The target is an SCP2 sterol-binding domain-containing protein from Actinomycetota, and the binder is a 93-residue minibinder.

Target sequence: MADYLSSEWIDALRAAARADEELARAAAEVELVLQQHVTDTPEGTVSYYVTFDRGEVFVQAGEVAEPDVAFVQDYATATAVARGELNALEALQKGKISIHGDARALTRNQQVLAALDHSFSQVRTETTYR

Starting binder sequence: MSFLEEIDRKIDEFAERGARRPVIKLVILRFIVEELEDPDSEEEREEIYNYARMIYEKVQEILEKYEKAGDEEMAKEIRKALELIERIKREFR

Structure prediction before any mutation:
């Protein structure tokens, strides 16, 4: 069990992504950097990013200088979405999750993003939320 | 041309103009339309349809800002996007 947004949780995401052969296939021709920022957590702002490098997928804590896309949401929104209590599309259209950068990258890379979400969904079942 | 192809074309046109807010709303709309084409249930379909209605309202707000700024060229393109969203709303009602 890992606390949501802890270093152990990020390690679990990294391990899940590394083990996922379908994600690697979906990522085969993808170059993309996705930044996540979760504000107002008990530890302040927690950030992590996912890098797709032509079949390799990396998950790292912190901030990258020039992400292709950044997502920003507060802790309440992030936990509600992660727990299935708030639909991600609802959060997006209401502006509870804001998108920054090259938003076209999201529509151009839909298959790998769906594969990533599936890979991360297994971690969510073993995550503790505060 | 499918709705998804029409949305993608509008996204590209606004992106080339550097109009980031319309691009973001249309990207969200694209995900909404994909879900509308293959919903998990009718209850979920109705819920997602309401998100499309709310996107329409947010794009209207963007139009109003360009109209107040006197940017008629951008206002014209946003009105075309609103017409597309209206057609989508009618299709999936």
């Amino acid at each position: 069990m890992a606390d949501y947004l802890s270093s152990e949780w990020i390690d679990a995401l990294r391990a899940a992504a590394r083990a996922d052969e379908e994600l690697a296939r979906a990522a085969a021709e993808v170059e993309l950097v996705l930044q996540q920022h979760v504000t107002d957590t008990p530890e302040g702002t927690v950030s992590y990013y996912v890098t797709f490098d032509r079949g390799e997928v990396f998950v790292q804590a912190g901030e990258v200088a020039e992400p292709d896309v950044a997502f920003v949401q507060d802790y309440a929104t992030a936990t509600a979405v992660a727990r299935g209590e708030l639909n991600a599309l609802e959060a997006l259209q209401k502006g509870k999750i804001s998108i920054h950068g090259d938003a076209r990258a999201l529509t151009r890379n839909q298959q790998v993003l769906a594969a990533l979400d599936h890979s991360f969904s297994q971690v969510r079942t073993e995550t503790t939320y505060r | 041309m499918s709705f998804l192809e029409e949305i993608d074309r509008k996204i590209d046109e606004f992106a080339e103009r550097g109009a980031r807010r319309p691009v973001i709303k249309l990207v969200i709309l694209r995900f909404i339309v994909e879900e509308l084409e293959d919903p998990d249930s009718e209850e979920e379909r109705e819920e997602i349809y309401n998100y499309a209605r709310m996107i329409y309202e947010k794009v209207q707000e963007i139009l109003e800002k360009y109209e107040k700024a006197g940017d008629e060229e951008m206002a014209k393109e946003i009105r075309k996007a609103l017409e597309l969203i209206e057609r989508i709303k009618r299709e999936f009602r």

Every structure, contact and outcome described here is a computed prediction; none has been measured in the laboratory.

The first mutant combined I28L and V59F. In the starting design, Ile28 on the binder's second helix sat against the target's Leu92, Gln93 and Ile99, while Val59 on the third helix had no steady target contact. The pair was predicted to destabilize the complex, and the starting design remained the running best. The model did not place this mutant reliably, so its contacts cannot explain the result, and the two replacements cannot be told apart.

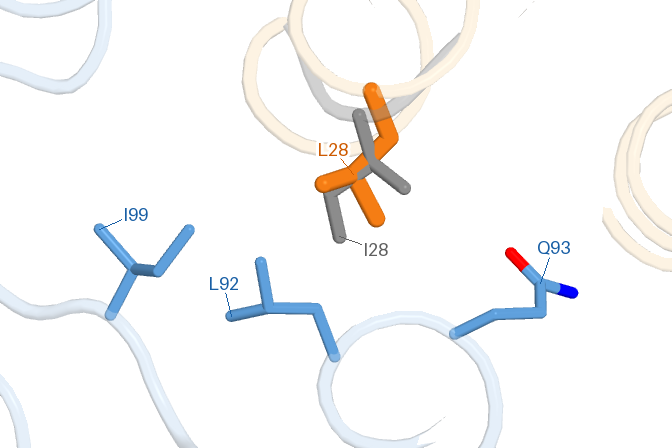
Close-up of I28L, with the old side chain in gray, the new one in orange and the target's Leu92, Gln93 and Ile99 in blue. In every panel, a dashed line is a polar contact in that particular model; the text follows the consensus of the predictions, so the two can differ.

R30Y, E35Q, A69K and A81I were then made together. Arg30, on helix 2, lay against the target's Thr107 and hydrogen-bonded to its Gln110; Glu35, further along that helix, touched the target's Leu89. Ala69 and Ala81 were away from the interface. The modelled interface improved greatly, and all four replacements were carried forward. Tyr30 now covered both Thr107 and Gln110, and Gln35 kept its contact with Leu89. A likely contribution is that Tyr30's aromatic ring offered a broad surface to those two target residues, but the four changes were never separated.

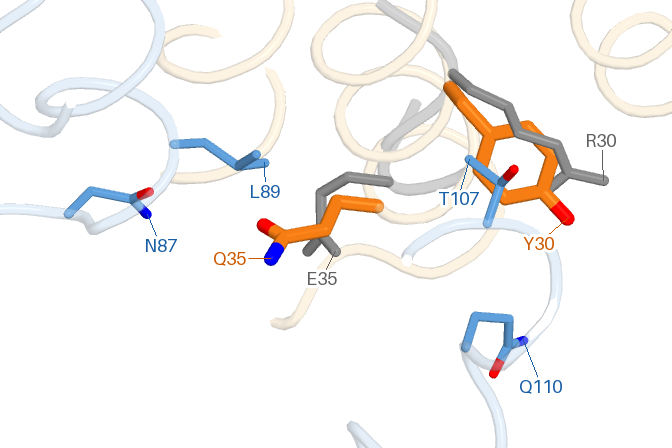
Close-up of R30Y and E35Q beside the target's Asn87, Leu89, Thr107 and Gln110.

Another mutant carried R20H and Y30M. Binder Arg20, on helix 2, used its side chain to hydrogen-bond to the backbone of the target's Gly101, and Tyr30 lay over Thr107 and Gln110. This mutant ranked far lower, so Arg20 and Tyr30 stayed. It had no dependable predicted placement from which to read new contacts. Histidine is shorter than arginine and may not have replaced its hydrogen bond, though Y30M could equally have contributed.

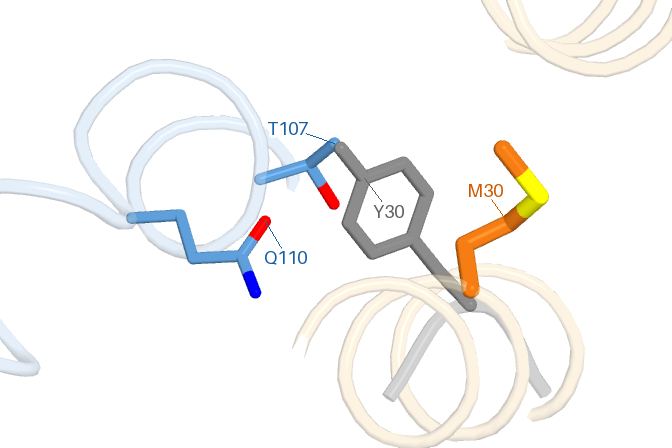
Close-up of Y30M beside the target's Thr107 and Gln110.

On helix 3, Y51K was paired with M54R. Binder Tyr51 touched the target's Asn87, Leu89 and Glu90 and also hydrogen-bonded to Glu90, while Met54 rested on the target's Gln93. The combination was computed to be strongly unfavorable, and the running best was unchanged. Lys51 shifted to Gln93, and Arg54 kept only a marginal contact there. A charged lysine was probably a poor substitute for tyrosine's largely nonpolar ring beside Leu89, even with the acidic Glu90 nearby.

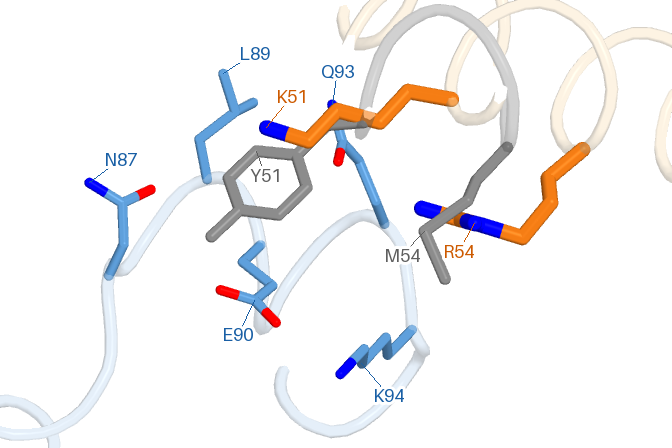
Close-up of Y51K and M54R beside the target's Asn87, Leu89, Glu90, Gln93 and Lys94.

D12E, R20Q, F31H and I48T formed the following mutant. Asp12, on helix 1, made salt bridges with the target's Arg104 and Arg108; Arg20 held the backbone of Gly101; Phe31, on helix 2, filled the space against Leu106, Thr107 and Gln110; and Ile48, on helix 3, lay at the edge of Asn87 and Leu89. Together the replacements were predicted to be very harmful, and none was kept. The predicted placement was too uncertain to show which contact failed. Histidine is more polar than phenylalanine, which may have suited Leu106 poorly, but three other changes came with it.

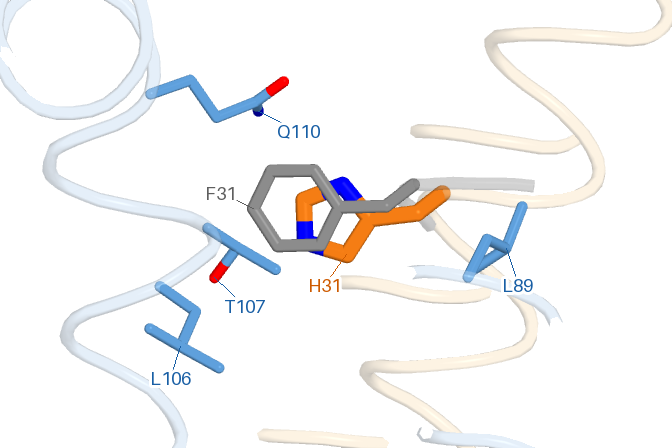
Close-up of F31H beside the target's Leu89, Leu106, Thr107 and Gln110.

I11M and E34S were tried as a pair. Ile11, on helix 1, sat on the target's Arg104, and Glu34, on helix 2, had only slight contact with Gln110. The modelled interface deteriorated sharply, so both original residues stayed. Met11 still touched Arg104 and even reached Thr107, while Ser34 remained marginal. Elsewhere, binder Gln35 lost Leu89 and Tyr51 lost its hydrogen bond to Glu90. The local contacts at the two changed positions do not explain so large a drop.

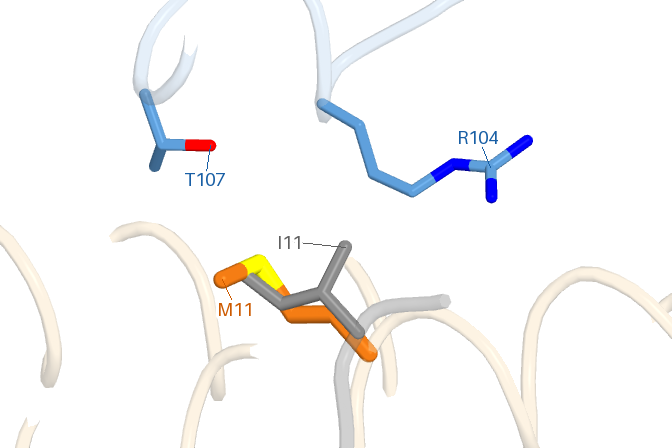
Close-up of I11M beside the target's Arg104 and Thr107.

The mutant with E34I and I55N changed one marginal and one central position. Glu34 had slight contact with the target's Gln110, and Ile55, on helix 3, lay against its Gln93. This mutant ranked higher, and both replacements joined the running best. Ile34 remained marginal, whereas Asn55 stayed against Gln93 and added a hydrogen bond to it; the backbone of binder Tyr51 gained one as well. Matching a polar asparagine to a polar glutamine is a plausible source of the gain, although E34I was not tested apart from it.

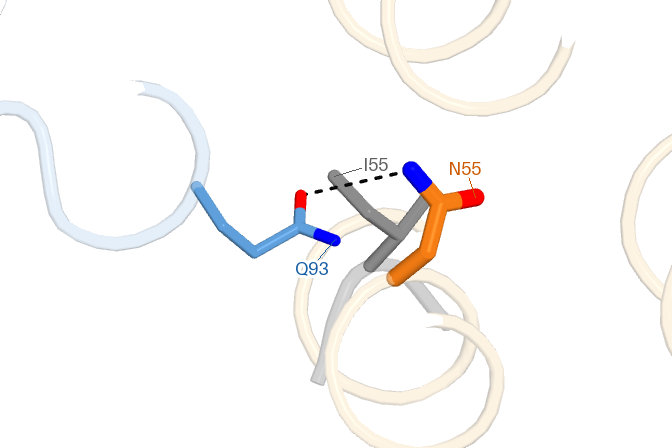
Close-up of I55N beside the target's Gln93.

K25I and Y51L came next. Lys25, on helix 2, only grazed the target's Gln93. Tyr51 touched Asn87, Leu89 and Glu90, hydrogen-bonded to Glu90, and had a backbone hydrogen bond to Gln93. The pair was predicted to stabilize the complex, and both replacements were carried forward. Leu51 kept the three packing contacts and the backbone bond but gave up the bond to Glu90. Ile25 stayed peripheral, and binder Phe31 now reached Leu89. Leucine's nonpolar side chain probably suited Leu89, but K25I may have shared in the improvement.

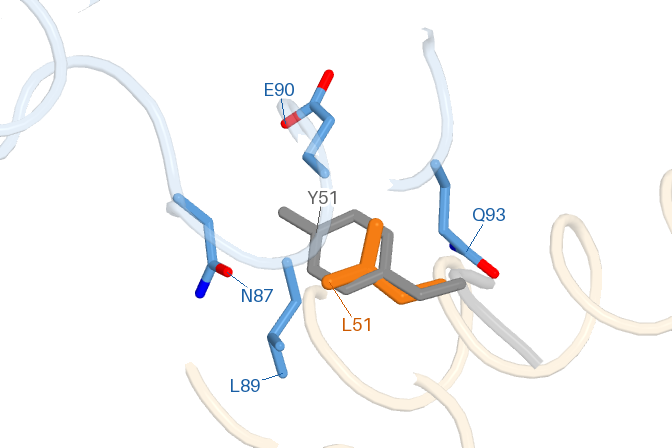
Close-up of Y51L beside the target's Asn87, Leu89, Glu90 and Gln93.

D8V and I28L followed. Asp8, on helix 1, was at the fringe of the target's Thr107, and Ile28 lay against Leu92 and Gln93. The mutant was computed to be highly unfavorable and was set aside. Val8 had no steady target contact, while Leu28 kept both of its neighbors. Losing a negative charge at position 8, on a target surface that includes Arg104, may have mattered, but the contacts do not settle it.

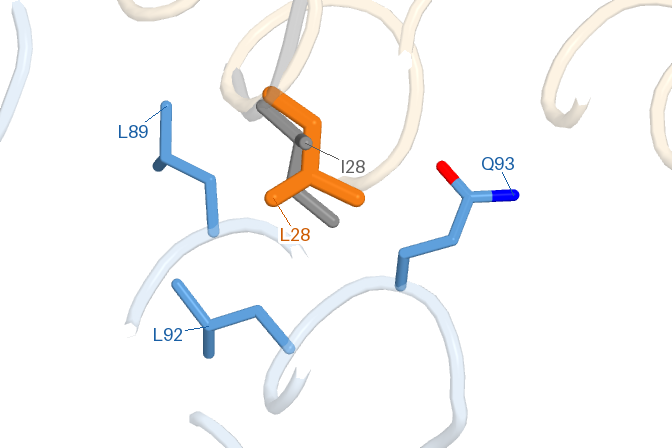
Close-up of I28L beside the target's Leu89, Leu92 and Gln93.

F31W and Q35R altered two neighboring parts of helix 2. Phe31 touched the target's Leu89, Leu106, Thr107 and Gln110, and Gln35 touched Leu89. The mutant was predicted to be harmless, with no clear change in rank, and the running best was retained. Trp31 kept Leu89 and Gln110, reached Leu113 and Ala114, and hydrogen-bonded to the backbone of Leu106. Arg35 had only a weak hold on Leu89, while binder Asp8 gained a hydrogen bond to Thr107. The larger aromatic ring probably made up for the contacts it gave away.

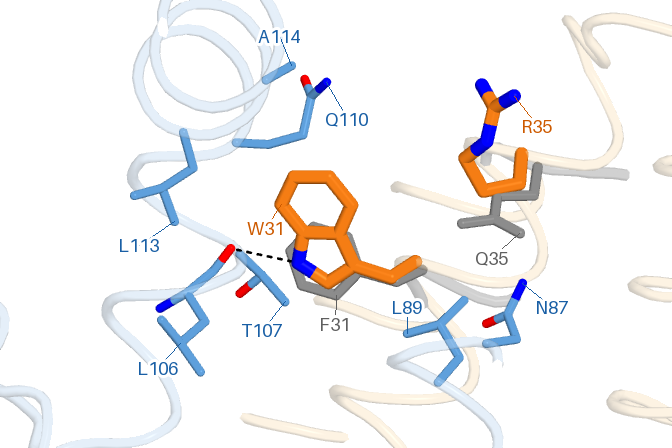
Close-up of F31W and Q35R beside the target's Asn87, Leu89, Leu106, Thr107, Gln110, Leu113 and Ala114.

In a further mutant, I28L was combined with P39A. Ile28 again lay against Leu92 and Gln93; Pro39, in a binder loop, had no steady target contact. The modelled interface neither improved nor deteriorated appreciably, and neither replacement was adopted. Leu28 kept its contacts, Gln35 gained a hydrogen bond to the target's Asn87, and Leu51 lost Leu89. Isoleucine and leucine are similar in size and polarity, which may explain the tolerance. It also casts some suspicion on D8V in the preceding I28L mutant, without proving it.

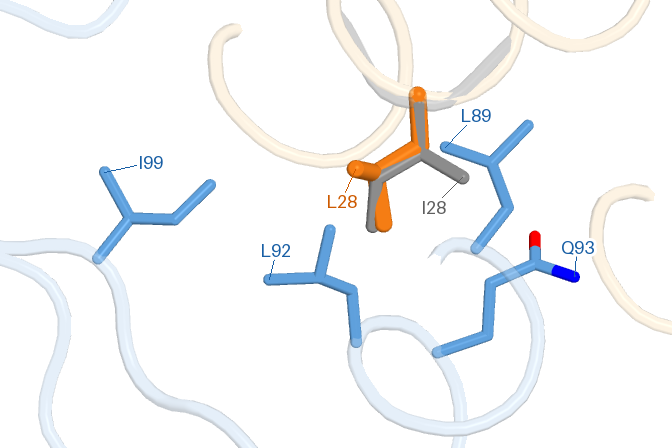
Close-up of I28L beside the target's Leu89, Leu92, Gln93 and Ile99.

E42D and R53Q were both on helix 3, at positions without steady target contact. The mutant ranked about level with the running best, which stayed as it was. The new side chains made no steady contact either, though Leu51 no longer touched the target's Leu89. Distance from the target probably accounts for the small effect.

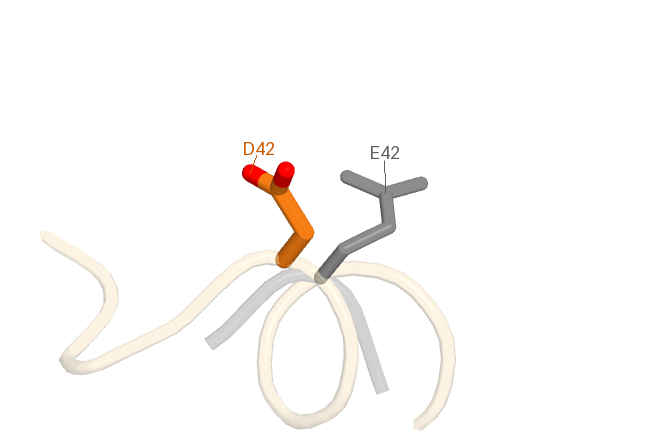
Close-up of E42D, where no target residue is close enough to be drawn.

Y30E and N55Y changed two contact positions. Tyr30 covered the target's Thr107 and Gln110, and Asn55 bonded to Gln93 through both its side chain and its backbone. The mutant was predicted to destabilize the complex severely, so both residues were retained. Glu30 kept only Thr107; Tyr55 lay against Gln93 without either hydrogen bond. Binder Arg20 also lost its bonds to the backbones of Ile99 and Gly101, and Ile24 lost Ile99, while Ile32 gained Leu89. Replacing an aromatic ring with a charged side chain probably hurt at position 30, but N55Y cannot be excluded.

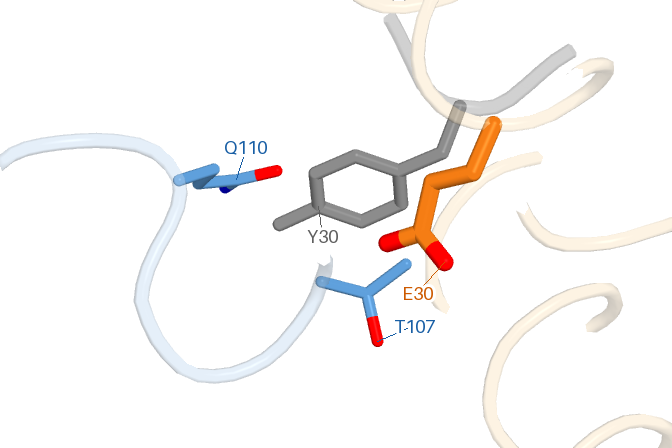
Close-up of Y30E beside the target's Thr107 and Gln110.

D12Y, R20L, V27K and Q35Y were introduced together. Asp12 made a salt bridge with the target's Arg104; Arg20 held the backbones of Ile99 and Gly101; Val27, on helix 2, was set among Ala103, Leu106 and Thr107; and Gln35 touched Leu89. The result was predicted to be very harmful, and the running best did not change. No trustworthy placement emerged. Leucine cannot supply arginine's side-chain hydrogen bonds, one plausible cost among four.

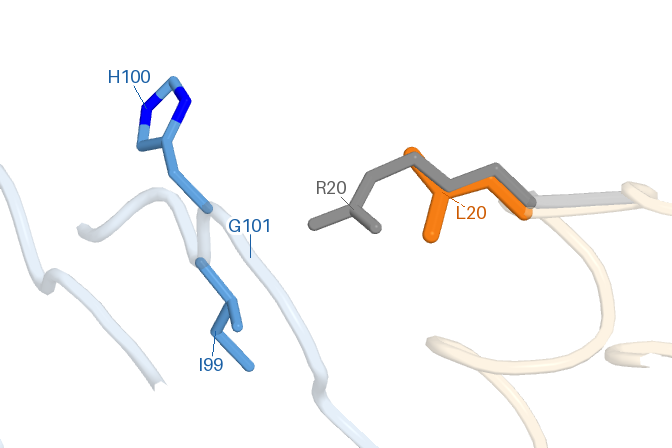
Close-up of R20L, laid onto the earlier design's pose, beside the target's Ile99, His100 and Gly101.

I11Y was paired with F31T. Ile11 lay on the target's Arg104, while Phe31 spanned Leu89, Leu106, Thr107 and Gln110. The mutant ranked far lower and was not kept. Tyr11 held Arg104 and added a hydrogen bond to its backbone, but Thr31 kept only Leu89 and a hydrogen bond to Gln110. Binder Asp8, Glu47 and Met54 gained contacts with Arg104, Asn87 and Glu90 respectively, whereas Ala15 lost Arg104 and Arg20 lost both backbone bonds. Threonine was probably too small to fill phenylalanine's place.

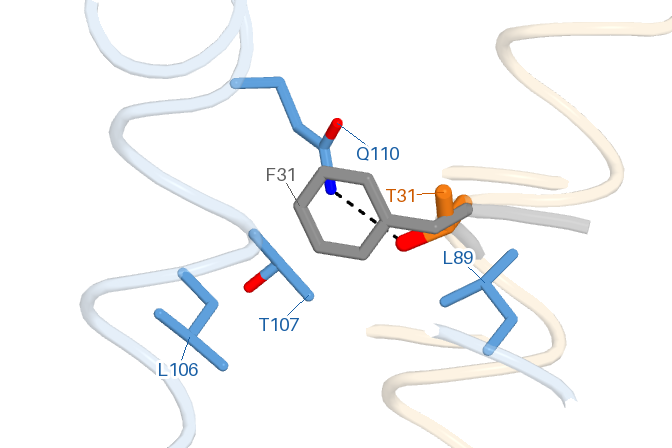
Close-up of F31T beside the target's Leu89, Leu106, Thr107 and Gln110.

I32W and N55M were then combined. Ile32, on helix 2, skirted the target's Leu89 and Gln93, and Asn55 made its side-chain and backbone hydrogen bonds to Gln93. The mutant was computed to be unfavorable, so neither replacement advanced. Trp32 gained contact with Asn87, Leu89 and Glu90 and a hydrogen bond to Gln93. Met55 touched Gln93 without hydrogen bonds, Leu51 lost Leu89, and Met54 lost Gln93. Methionine's nonpolar side chain could not replace asparagine's polar one, which may have outweighed tryptophan's new contacts.

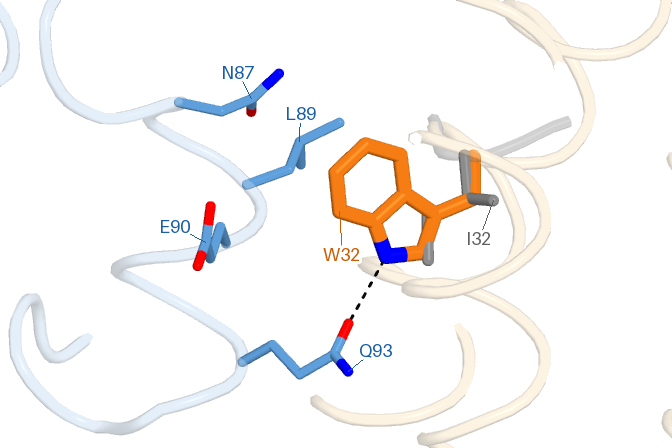
Close-up of I32W beside the target's Asn87, Leu89, Glu90 and Gln93.

R20D and F31L tested two helix 2 positions. Arg20 reached the backbones of the target's Ile99 and Gly101, and Phe31 touched Leu89, Leu106, Thr107 and Gln110. The modelled interface deteriorated, and the original pair stayed. Asp20 had no steady contact, Leu31 kept only Leu89, and Tyr30 lost Gln110. Leucine lacks phenylalanine's broad aromatic ring, a likely cost, though the loss of Arg20 may have mattered as much.

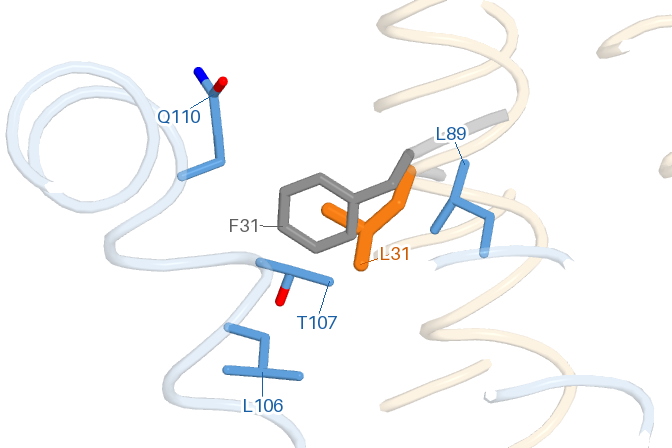
Close-up of F31L beside the target's Leu89, Leu106, Thr107 and Gln110.

I11V, V23A, Y30D and L51S formed another mutant. Ile11 lay on the target's Arg104; Val23, on helix 2, grazed Ala103 and Arg104; Tyr30 covered Thr107 and Gln110; and Leu51 touched Asn87, Leu89 and Glu90, with a backbone bond to Gln93. The group was predicted to destabilize the complex severely, and all four original residues remained. Its placement was too uncertain to interpret. Serine is smaller and more polar than leucine, so weaker contact with Leu89 is plausible, but the loss cannot be assigned.

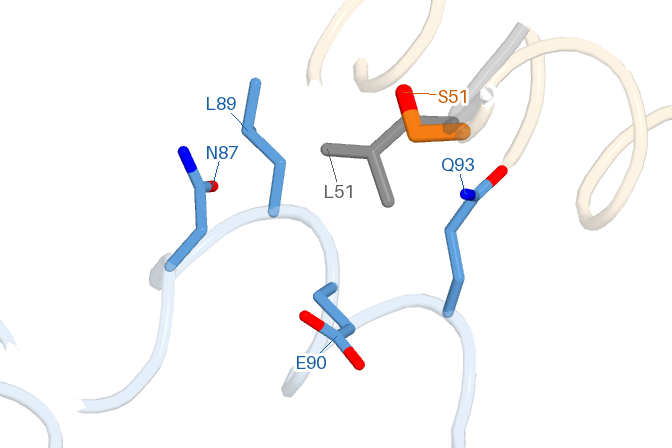
Close-up of L51S, laid onto the earlier design's pose, beside the target's Asn87, Leu89, Glu90 and Gln93.

I28L, Y30W, L51Y and N55A were made as one mutant. Ile28 touched the target's Leu92 and Gln93; Tyr30 covered Thr107 and Gln110; Leu51 lay against Asn87, Leu89 and Glu90, with its backbone bonded to Gln93; and Asn55 bonded to Gln93 by side chain and backbone. This mutant ranked far lower, leaving the running best in place. Leu28 kept only Leu92, Trp30 kept both contacts, and Tyr51 touched Glu90 and Gln93 while retaining its backbone bond. Ala55 scarcely met Gln93. Arg20 lost Gly101, although Asp12 gained a salt bridge with Arg108. Alanine's inability to replace asparagine's side-chain hydrogen bond is one likely cost.

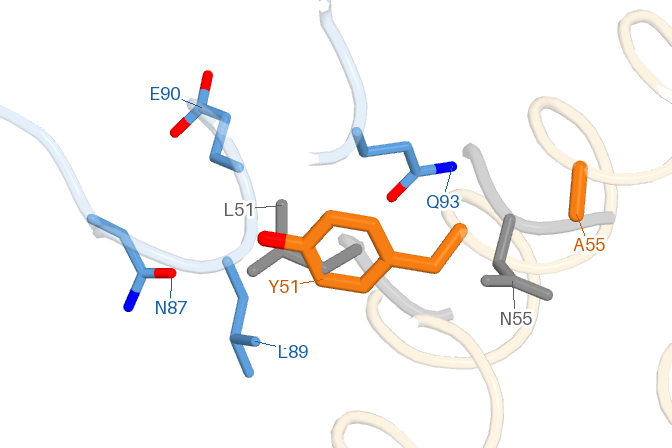
Close-up of L51Y and N55A beside the target's Asn87, Leu89, Glu90 and Gln93.

The overall best was therefore the design carrying R30Y, E35Q, A69K, A81I, E34I, I55N, K25I and Y51L. It was predicted to rank far higher than the starting design, with a confident modelled interface.

Final binder sequence: MSFLEEIDRKIDEFAERGARRPVIILVILYFIVIQLEDPDSEEEREEIYNLARMNYEKVQEILEKYEKKGDEEMAKEIRKILELIERIKREFR

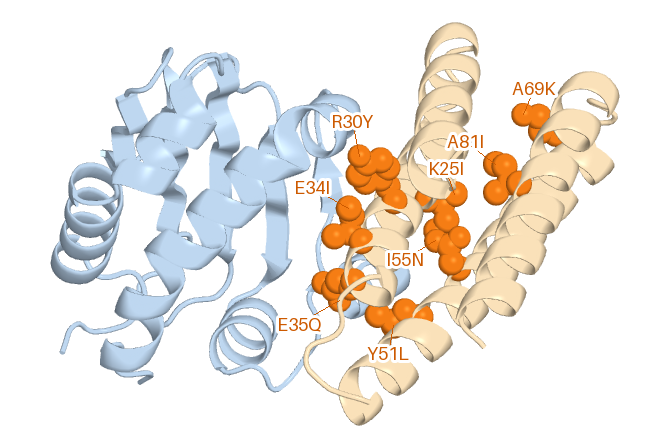
The whole final complex, with the target in pale blue, the binder in pale orange and the side chains that differ from the start as orange spheres.

For this target, the predictions favored a binder whose second helix carries much of the interface, supported by helices 1 and 3. Position 31 wants a large aromatic side chain against the target's Leu89, Leu106, Thr107 and Gln110: phenylalanine served well and tryptophan was tolerated, while mutants with histidine, threonine or leucine fell. Position 30 favored tyrosine over Thr107 and Gln110. Mutants with methionine, acidic residues or tryptophan there all ranked lower, though always alongside other changes.

Arg20 is best kept for its side-chain hydrogen bonds to the backbones of Ile99 and Gly101; every mutant that replaced it lost rank, but never by that change alone. At position 28, a medium-sized nonpolar residue suits Leu92 and Gln93, and leucine looked acceptable in place of isoleucine. Val27 fills a mostly nonpolar site near Ala103 and Leu106, where a lysine is best avoided, although its single test was confounded.

On helix 3, position 51 favored leucine near Leu89 and Glu90, with lysine and serine appearing in poor combinations. Position 55 favored asparagine, whose polar side chain can bond to Gln93; tyrosine, methionine and alanine all came with losses. On helix 1, Asp12 offers a negative charge to Arg104, and Ile11 covers the same target residue. Substitutions at both accompanied large drops, but the contacts at position 11 do not explain why.

The predictions therefore advise against placing charge at positions 30 or 51, shrinking position 31, or giving up the polar groups at positions 20 and 55. Added contact is not enough by itself, as the tryptophan at position 32 showed. Positions 39, 42 and 53, away from the target, appear freer to change. Because most replacements were tested in groups, single changes at positions 11, 20, 30 and 55 would be the most informative next comparisons.